# The phosphopantetheine attachment protein and a nanobody: reading an interface loop by loop

The target is a phosphopantetheine attachment protein from *Bacillus thuringiensis*; the sequence shown may be one domain of it.

Target sequence: MTLRNFIYEKFEIVESDEDFKNDVDLFNYGFIDSLGATVLNAFIEDTFSIEITTKDVMTFPLNTINEITEFISIKIGEKK

Starting nanobody sequence: EVQLVESGGGLVQAGGSLRLSCVASGITISNSFTAWYRQPPGNERDWVATIFDDNGVYADSVKGRFTVSRDNAKNTLYLQMNSLEPEDTATYYCWDHEYEIWGQGTLVTVSS

Predicted starting complex, target first:
């Protein structure tokens, strides 16, 4: 399951929604609220076997699909 | 069996271009989270670029110079590297999320 597919299925976003883009702020635009953020972070941690710490959230922007993809990539590179 | 094999590395002068290939065997990478990393001699592994859902995401140091792409028919990940700098000298590795495997790496040396 891809990150994009998880988000639109879990939060019931219409697939053809032109505003659901990889660079749109999912929270300010209203696709995901604070409870949804908790669910999304748990999905990311489980799927990619990484840990999202409070320091990570304070340090990295995790508001768009592109930002989340970048974060995941960096954390994977650090695991070994 | 299951493996990723990088190729296309070599010696190039600054300002030059190279295209790296990562051929997957025993797995399908067409819908996978797949990425390029690099390890400069004696240093930690750094993230370079990721392709996910046909969308490329890049480290700041390579934005505008490198392009990641995938050819699903050939089960191959590519990294097009333009405007190369000596700081790009490293062994480049591809990585696949689905099987959590690394390739053997291909060496890129950029001389001034």
């Amino acid at each position: 399951m891809t990150l994009r597919n998880f988000i639109y299925e879990k939060f019931e976003i219409v697939e053809s929604d032109e505003d659901f883009k990889n660079d749109v702020d999912l929270f300010n635009y209203g696709f995901i609220d604070s409870l949804g953020a908790t669910v999304l972070n748990a999905f990311i941690e489980d799927t990619f076997s990484i840990e999202i710490t409070t320091k990570d959230v304070m340090t990295f922007p995790l508001n768009t699909i592109n930002e989340i993809t970048e974060f995941i990539s960096i954390k994977i590179g650090e695991k070994k | 069996e299951v493996q990723l094999v990088e190729s296309g590395g070599g010696l190039v002068q600054a300002g030059g271009s190279l295209r790296l290939s990562c051929v997957a065997s025993g797995i399908t990478i067409s819908n996978s989270f797949t990425a390029w990393y690099r390890q400069p001699p004696g240093n930690e592994r750094d993230w370079v670029a990721t392709i996910f859902d046909d969308n490329g995401v890049y480290a700041d140091s390579v934005k505008g110079r490198f392009t990641v792409s995938r050819d699903n028919a050939k089960n191959t990940l590519y990294l097009q590297m333009n405007s190369l700098e000596p700081e790009d000298t490293a062994t480049y590795y591809c990585w696949d999320h689905e099987y959590e495997i690394w390739g053997q790496g291909t060496l890129v040396t950029v001389s001034s």

All structures and outcomes below are computed by a structure prediction model, not measured, and real binding may differ.

## CDR2 and CDR3 near Thr2 and Leu3

Does binding survive F52D in CDR2 and E98K in CDR3 intact? Yes, and it is predicted to improve, so both edits go into the template. Phe52 of the binder lies against the target's Thr2, Leu3 and Thr69. Asp52 keeps only Thr2 but adds a hydrogen bond to the backbone of Leu3. Residue 98 has no lasting contact with the target before or after. Nearby, binder Asn55 now hydrogen-bonds to Asn22, and Glu100 to Ser49. A small charged side chain may suit this polar edge better than a large greasy ring, though the two edits are not separated.

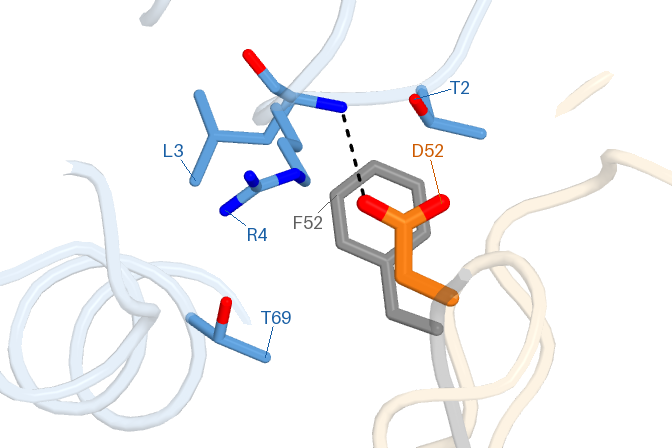
F52D in close-up, with the old side chain in gray, the new one in orange, and target residues Thr2, Leu3, Arg4 and Thr69 in blue. Only one of the repeated predictions is pictured each time, with dashes for its possible hydrogen bonds; the text counts only contacts that most of the models share.

## CDR1 and CDR2 across Phe48, Thr69 and Ser73

We would like to know whether the variant with F33L in CDR1 and N55H in CDR2 should be considered a downgrade from the template. Yes, a downgrade by prediction, and the template stays as it was. Phe33 rests against the target's Phe48, Thr69 and Ile72, whereas Leu33 reaches only Phe48. His55 keeps what Asn55 had, touching Asn22 and hydrogen-bonding to both Asn22 and Asn66. Elsewhere, the binder's Glu100 loses its hydrogen bond to Ser49. Leucine has no aromatic ring and covers less surface, which may be part of the cost, but the step does not isolate it.

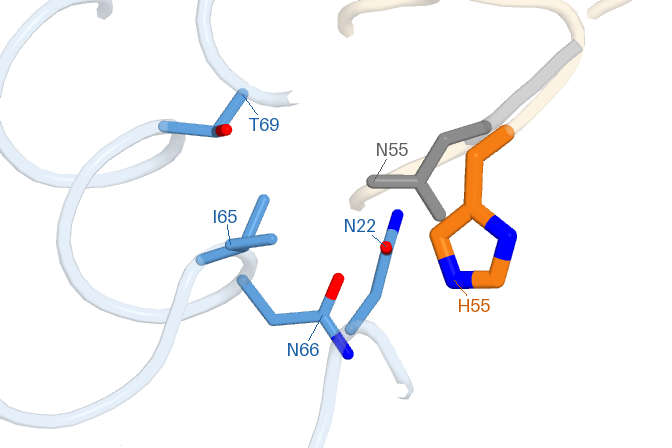
N55H in close-up, with target residues Asn22, Ile65, Asn66 and Thr69.

Following F33V in CDR1 and D53L in CDR2, how does the binder compare with the template? It is expected to bind worse, and neither edit is kept. Val33 still meets Phe48 but gives up Thr69 and Ile72. Leu53 sits against Thr2, just as Asp53 does. Farther off, the framework residue Arg45 loses a hydrogen bond to the backbone of the target's Lys79. Valine is smaller than phenylalanine, so lost coverage at position 33 is a plausible reason, with the partner edit still in doubt.

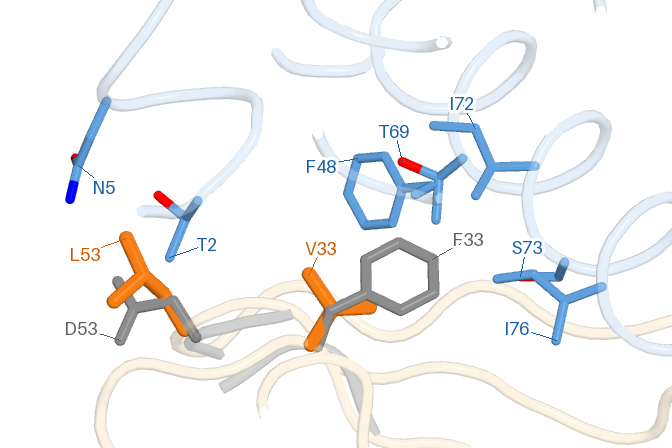
F33V and D53L in close-up, with target residues Thr2, Asn5, Phe48, Thr69, Ile72, Ser73 and Ile76.

So if we introduce T50A in CDR2 and W95L in CDR3, does binding go down? Yes, it is predicted to drop, and the template is unchanged. Thr50 touches the target's Thr69 and hydrogen-bonds to Ser73; Ala50 keeps only a faint brush with Ser73. Leu95 still reaches Ile76, as Trp95 does. The binder's Phe33 even picks up Ser73 and Ile76, which evidently does not make up the difference. Alanine has no hydroxyl, so the missing hydrogen bond may matter, but a smaller side chain at 95 could contribute too.

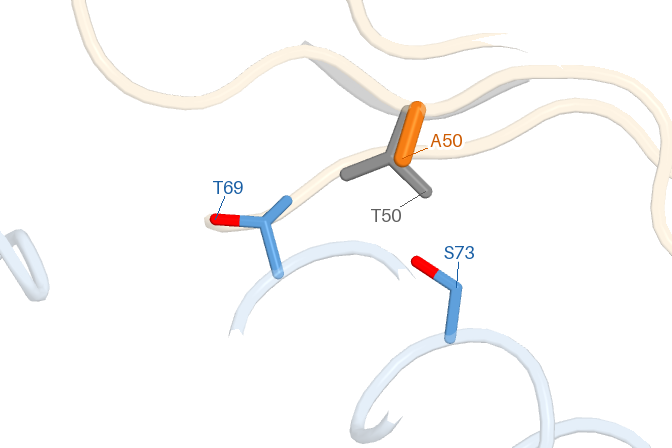
T50A in close-up, with target residues Thr69 and Ser73.

In terms of binding, is the variant with F33V in CDR1 and D53E in CDR2 an improvement or a regression over the template? A regression, according to the prediction, so the template carries on without these edits. Val33 again holds Phe48 alone, without Thr69 and Ile72. Glu53 does more than Asp53: it stays against Thr2 and adds hydrogen bonds to Thr2 and Asn5. Those extra polar contacts do not rescue the design. The likelier weak point is the small side chain at 33, although the pair is tested only together.

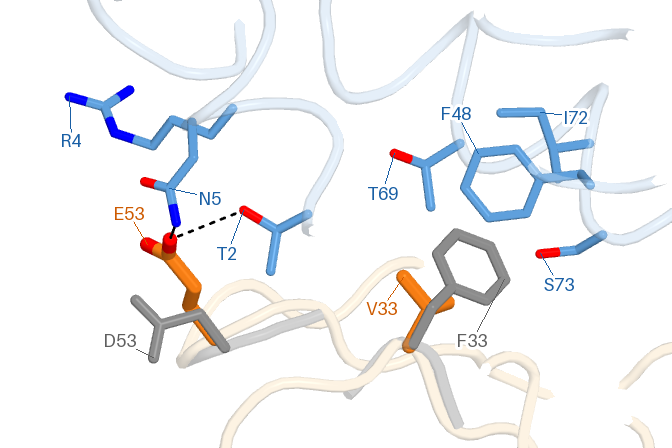
F33V and D53E in close-up, with target residues Thr2, Arg4, Asn5, Phe48, Thr69, Ile72 and Ser73.

## The tip of CDR2 and the CDR3 contact with Phe48

Is the variant with G56L in CDR2 and H97N in CDR3 worth synthesizing if the goal is tighter predicted binding? Likely worth it: the prediction favors it, and both edits join the template. His97 lies along Thr47 and Phe48 and hydrogen-bonds to the backbone of Thr47, while Asn97 is seen only against Phe48. Residue 56 makes no lasting contact either way. The binder's Trp102 gains Ile76, and Val57 lets go of Glu70. On balance these contacts do not explain the gain, and nothing shows which edit brings it.

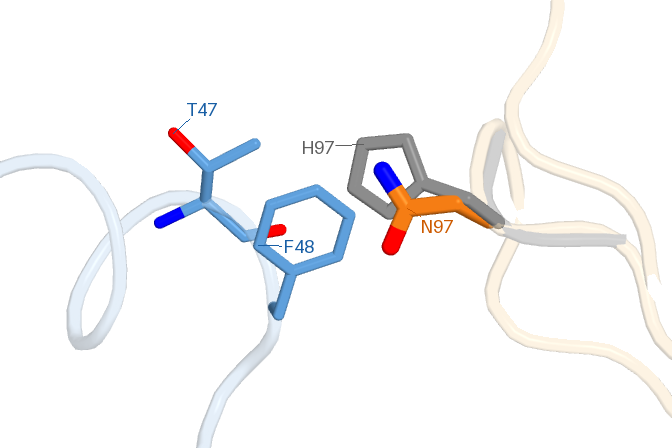
H97N in close-up, with target residues Thr47 and Phe48.

Does binding survive D53G and N55T, both in CDR2, intact? Yes, and it is predicted to improve again, so both edits are carried forward. Asp53 has only a glancing contact with Thr2 in this template, and Gly53 has much the same. Asn55 hydrogen-bonds to Asn22 and Asn66; Thr55 keeps the bond to Asn22, drops Asn66, and settles against Thr69. Threonine carries both a hydroxyl and a methyl group, which may suit a site offering a polar partner and a surface to rest on. The glycine may also help; the step cannot say.

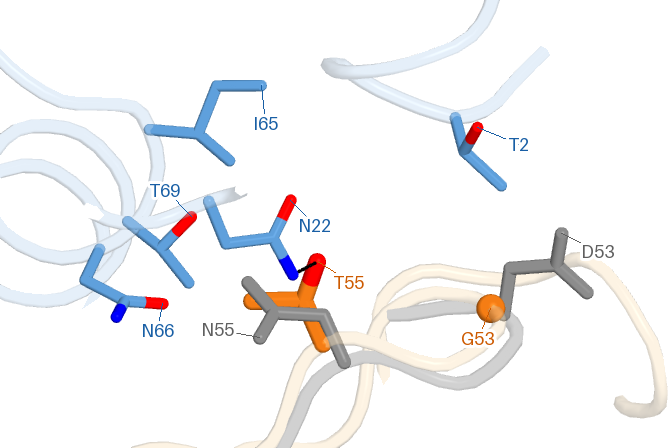
N55T and D53G in close-up, with target residues Thr2, Asn22, Ile65, Asn66 and Thr69.

We would like to know whether the variant with F33N in CDR1 and V57H in CDR2 should be considered a downgrade from the template. Yes, a large one by prediction, and both edits are dropped. In the current template Phe33 touches the target's Phe48, Ile72, Ser73 and Ile76; Asn33 retains only Phe48. His57 keeps Val57's neighbors, Asn66 and Thr69, and adds Glu70. The binder's Thr50 and Thr55 both come away from Thr69. A small polar side chain is probably a poor stand-in for an aromatic ring among these residues, though His57 is not cleared.

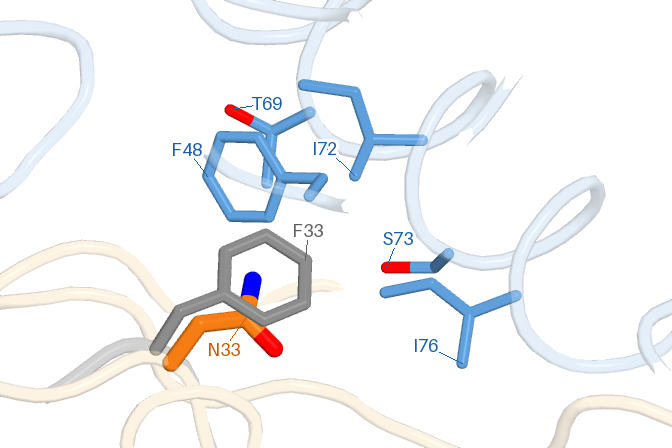
F33N in close-up, with target residues Phe48, Thr69, Ile72, Ser73 and Ile76.

## Position 52 and the CDR3 residues

Following D52N in CDR2 and W95S in CDR3, how does the binder compare with the template? It is expected to bind far worse, and the template stands. Asn52 reproduces the contacts of Asp52, with Thr2 and the backbone of Leu3. Ser95, in contrast, loses the hold that Trp95 has on Ile76, and the binder's Phe33 and Tyr37 leave Ile76 as well. A new salt bridge between the binder's Glu100 and Lys79 does not compensate. Serine is small and polar, so the lost bulk at 95 is a reasonable suspect, while the loss of charge at 52 remains a second possibility.

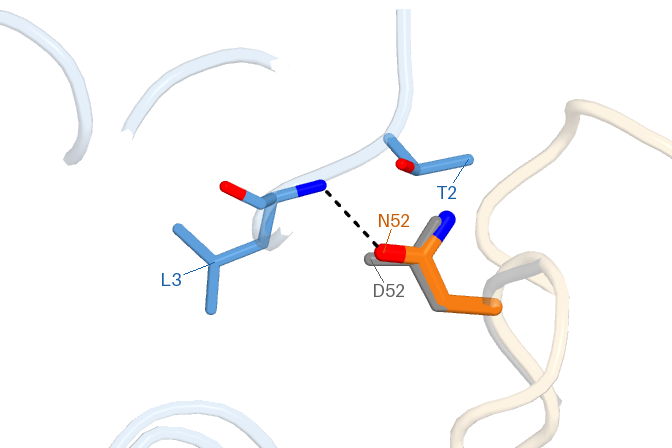
D52N in close-up, with target residues Thr2 and Leu3.

So if we introduce T50N in CDR2 and N97R in CDR3, does binding go down? Yes, it is predicted to drop sharply, and neither edit is kept. Asn50 still touches Thr69 and hydrogen-bonds to Ser73, as Thr50 does. Arg97 keeps the hydrogen bond to the backbone of Thr47 that Asn97 has in this template, stays on Phe48, and adds contact with Thr47 itself. The visible change is at Phe33, which trades Ser73 and Ile76 for Thr69. These contacts do not account for so large a loss.

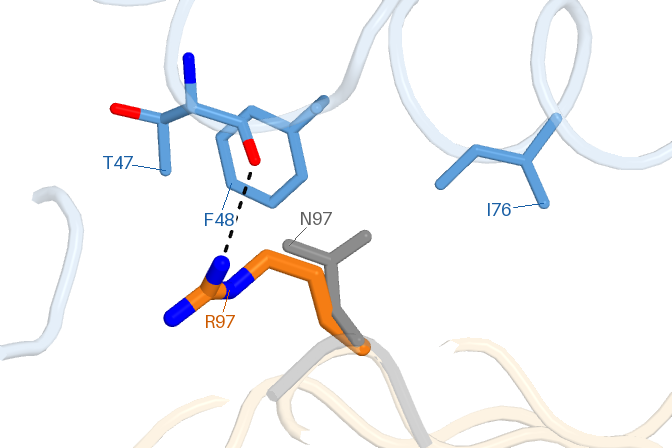
N97R in close-up, with target residues Thr47, Phe48 and Ile76.

In terms of binding, is the variant with D52G in CDR2 and E100D in CDR3 an improvement or a regression over the template? A marked regression, by prediction, and the template does not change. Gly52 has no side chain to hydrogen-bond to the backbone of Leu3 and only grazes Thr2. Asp100 loses Glu100's hydrogen bond to Ser49 and is left with a slight touch on Lys79. Aspartate is shorter than glutamate, so both sites probably lose reach, and their shares cannot be told apart.

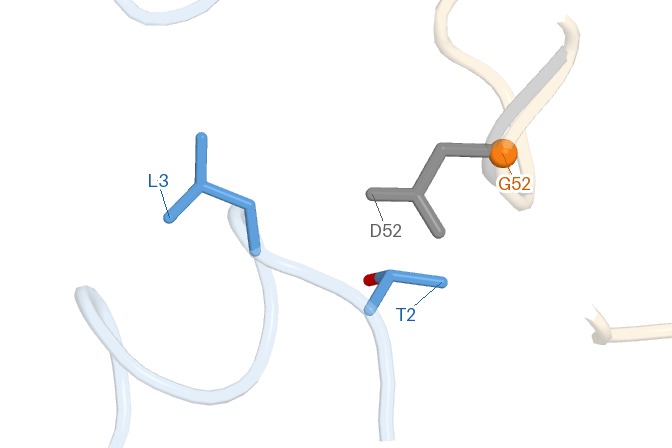
D52G in close-up, with target residues Thr2 and Leu3.

Is the variant with D52Y in CDR2 and E100N in CDR3 worth synthesizing if tighter predicted binding is the goal? No, it probably binds far worse, and the template is kept. Tyr52 looks generous on paper: it hydrogen-bonds to the backbones of Met1 and Leu3 and lies against Thr2, Leu3, Phe48 and Thr69. Yet the binder's Thr50 loses Thr69, and Asn97 loses its bond to the backbone of Thr47. Asn100 makes no lasting contact, where Glu100 bonds to Ser49. Asparagine is shorter and uncharged, which may hurt, but a bulky ring at 52 may also disturb its neighbors.

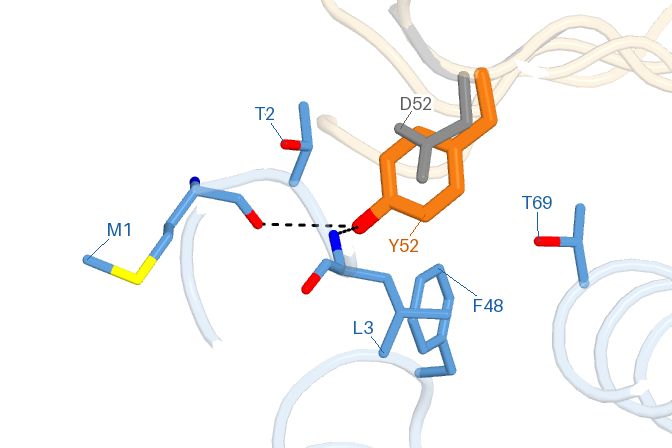
D52Y in close-up, with target residues Met1, Thr2, Leu3, Phe48 and Thr69.

Does binding survive D52S in CDR2 and N97D in CDR3 intact? No, it is predicted to weaken greatly, and both edits are left out. Ser52 loses the bond to the Leu3 backbone and hardly meets Thr2. Asp97 stays against Phe48 but no longer hydrogen-bonds to the backbone of Thr47. Serine is smaller than aspartate and carries no charge, which may explain the loss at 52; the new negative charge at 97 may add to it.

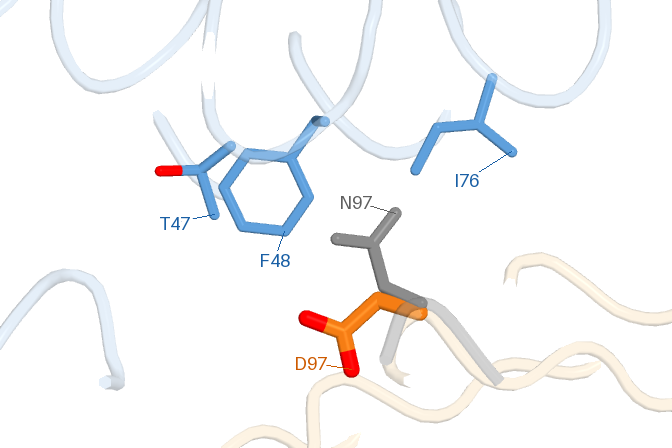
N97D in close-up, with target residues Thr47, Phe48 and Ile76.

## CDR2 and CDR1 over Asn22 and Thr69

We would like to know whether the variant with D52T and G53T, neighbors in CDR2, should be considered a downgrade from the template. Yes, a downgrade by prediction, and the template remains. Thr52 loses both Thr2 and the backbone of Leu3, while Thr53 has the same light touch on Thr2 as Gly53. The binder's Asp54 shifts to meet Arg4, and its backbone hydrogen-bonds to Asn22, without making good the loss. Threonine lacks aspartate's charge, a likely handicap at 52, though G53T is not tested alone.

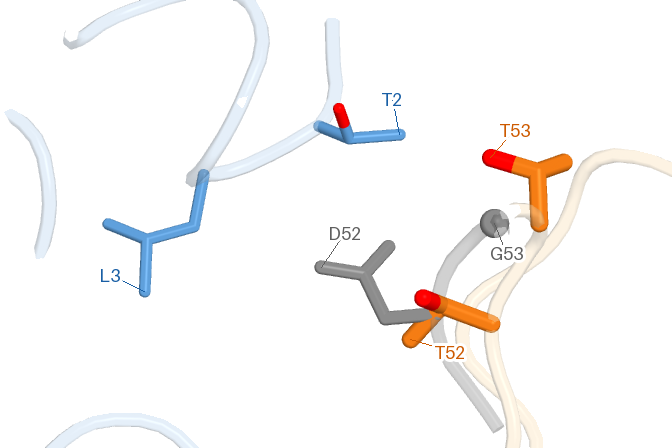
D52T and G53T in close-up, with target residues Thr2 and Leu3.

Following F33H in CDR1 and T50D in CDR2, how does the binder compare with the template? It is expected to bind far worse, and neither edit is adopted. In the template, Phe33 covers Phe48, Ile72, Ser73 and Ile76, and Thr50 holds Thr69 and Ser73. For the variant, the model settles on no reliable placement, so there are no new contacts to compare. Putting a more polar ring and a negative charge into this patch may be unfavorable, but which edit matters more is open.

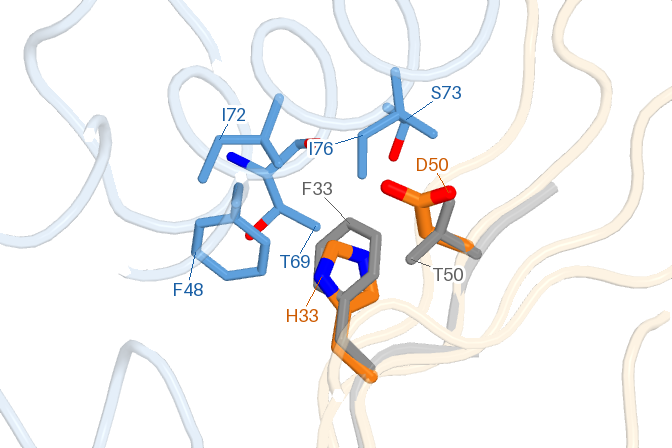
F33H and T50D in close-up, the variant laid onto the earlier design's pose, with target residues Phe48, Thr69, Ile72, Ser73 and Ile76.

So if we introduce T55N and V57H, both in CDR2, does binding go down? Yes, it is predicted to drop, and the template keeps Thr55 and Val57. Asn55 holds the hydrogen bond to Asn22 but loses Thr69. His57 keeps Asn66 and Thr69 and adds Glu70. The binder's Thr50 also parts from Thr69, and Asn97 from the backbone of Thr47. Asparagine has no methyl group to rest on Thr69, which may contribute, with His57 as the other candidate.

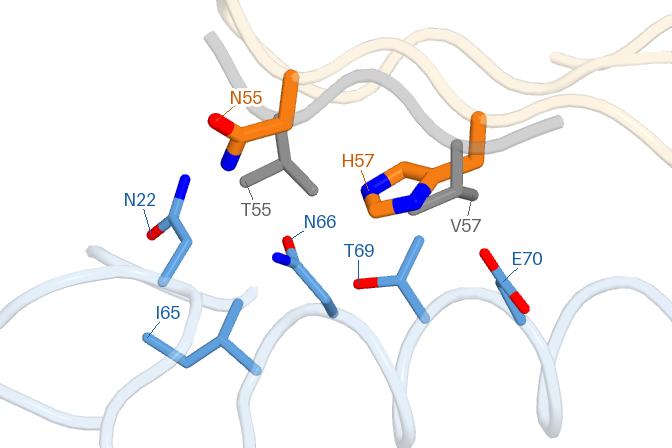
V57H and T55N in close-up, with target residues Asn22, Ile65, Asn66, Thr69 and Glu70.

## The whole interface

The best design carries F52D, E98K, G56L, H97N, D53G and N55T, and is predicted to bind far better than the starting nanobody, with a confidently modelled interface.

Final nanobody sequence: EVQLVESGGGLVQAGGSLRLSCVASGITISNSFTAWYRQPPGNERDWVATIDGDTLVYADSVKGRFTVSRDNAKNTLYLQMNSLEPEDTATYYCWDNKYEIWGQGTLVTVSS

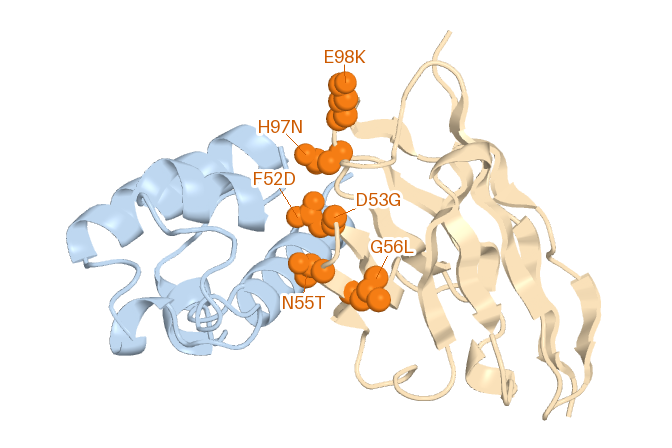
The whole final complex, with the target in pale blue, the binder in pale orange, and the side chains that differ from the start as orange spheres.

## What this target wants from a binder

The predictions favor a large, nonpolar aromatic side chain at position 33, over Phe48, Ile72, Ser73 and Ile76. Leucine, valine, asparagine and histidine all appear in variants predicted to be weaker, though always with a partner edit. Trp95, against Ile76, also looks worth keeping; leucine and serine both come with predicted losses.

Around these, the predictions favor compact polar groups. Asp52 bonds to the backbone of Leu3, and every replacement tried accompanies a predicted loss, even those that keep or add contacts. Thr50 serves Thr69 and Ser73, and Thr55 serves Asn22 and Thr69. Asn97 appears preferable to arginine or aspartate beside Thr47 and Phe48, and Glu100 to its shorter relatives near Ser49. Val57 is best left alone, since histidine there coincides with weaker predicted binding. Framework residues Tyr37 and Trp47, near Ser73, are never edited, so their importance is untested.

Position 53 seems to need little: glycine is accepted, and added contacts there do not rescue a poor partner. The effects of Leu56 and Lys98, which lack lasting contacts, remain unresolved. What to avoid is shrinking the aromatic residues, removing the charge at 52, or judging an edit by its new contacts alone.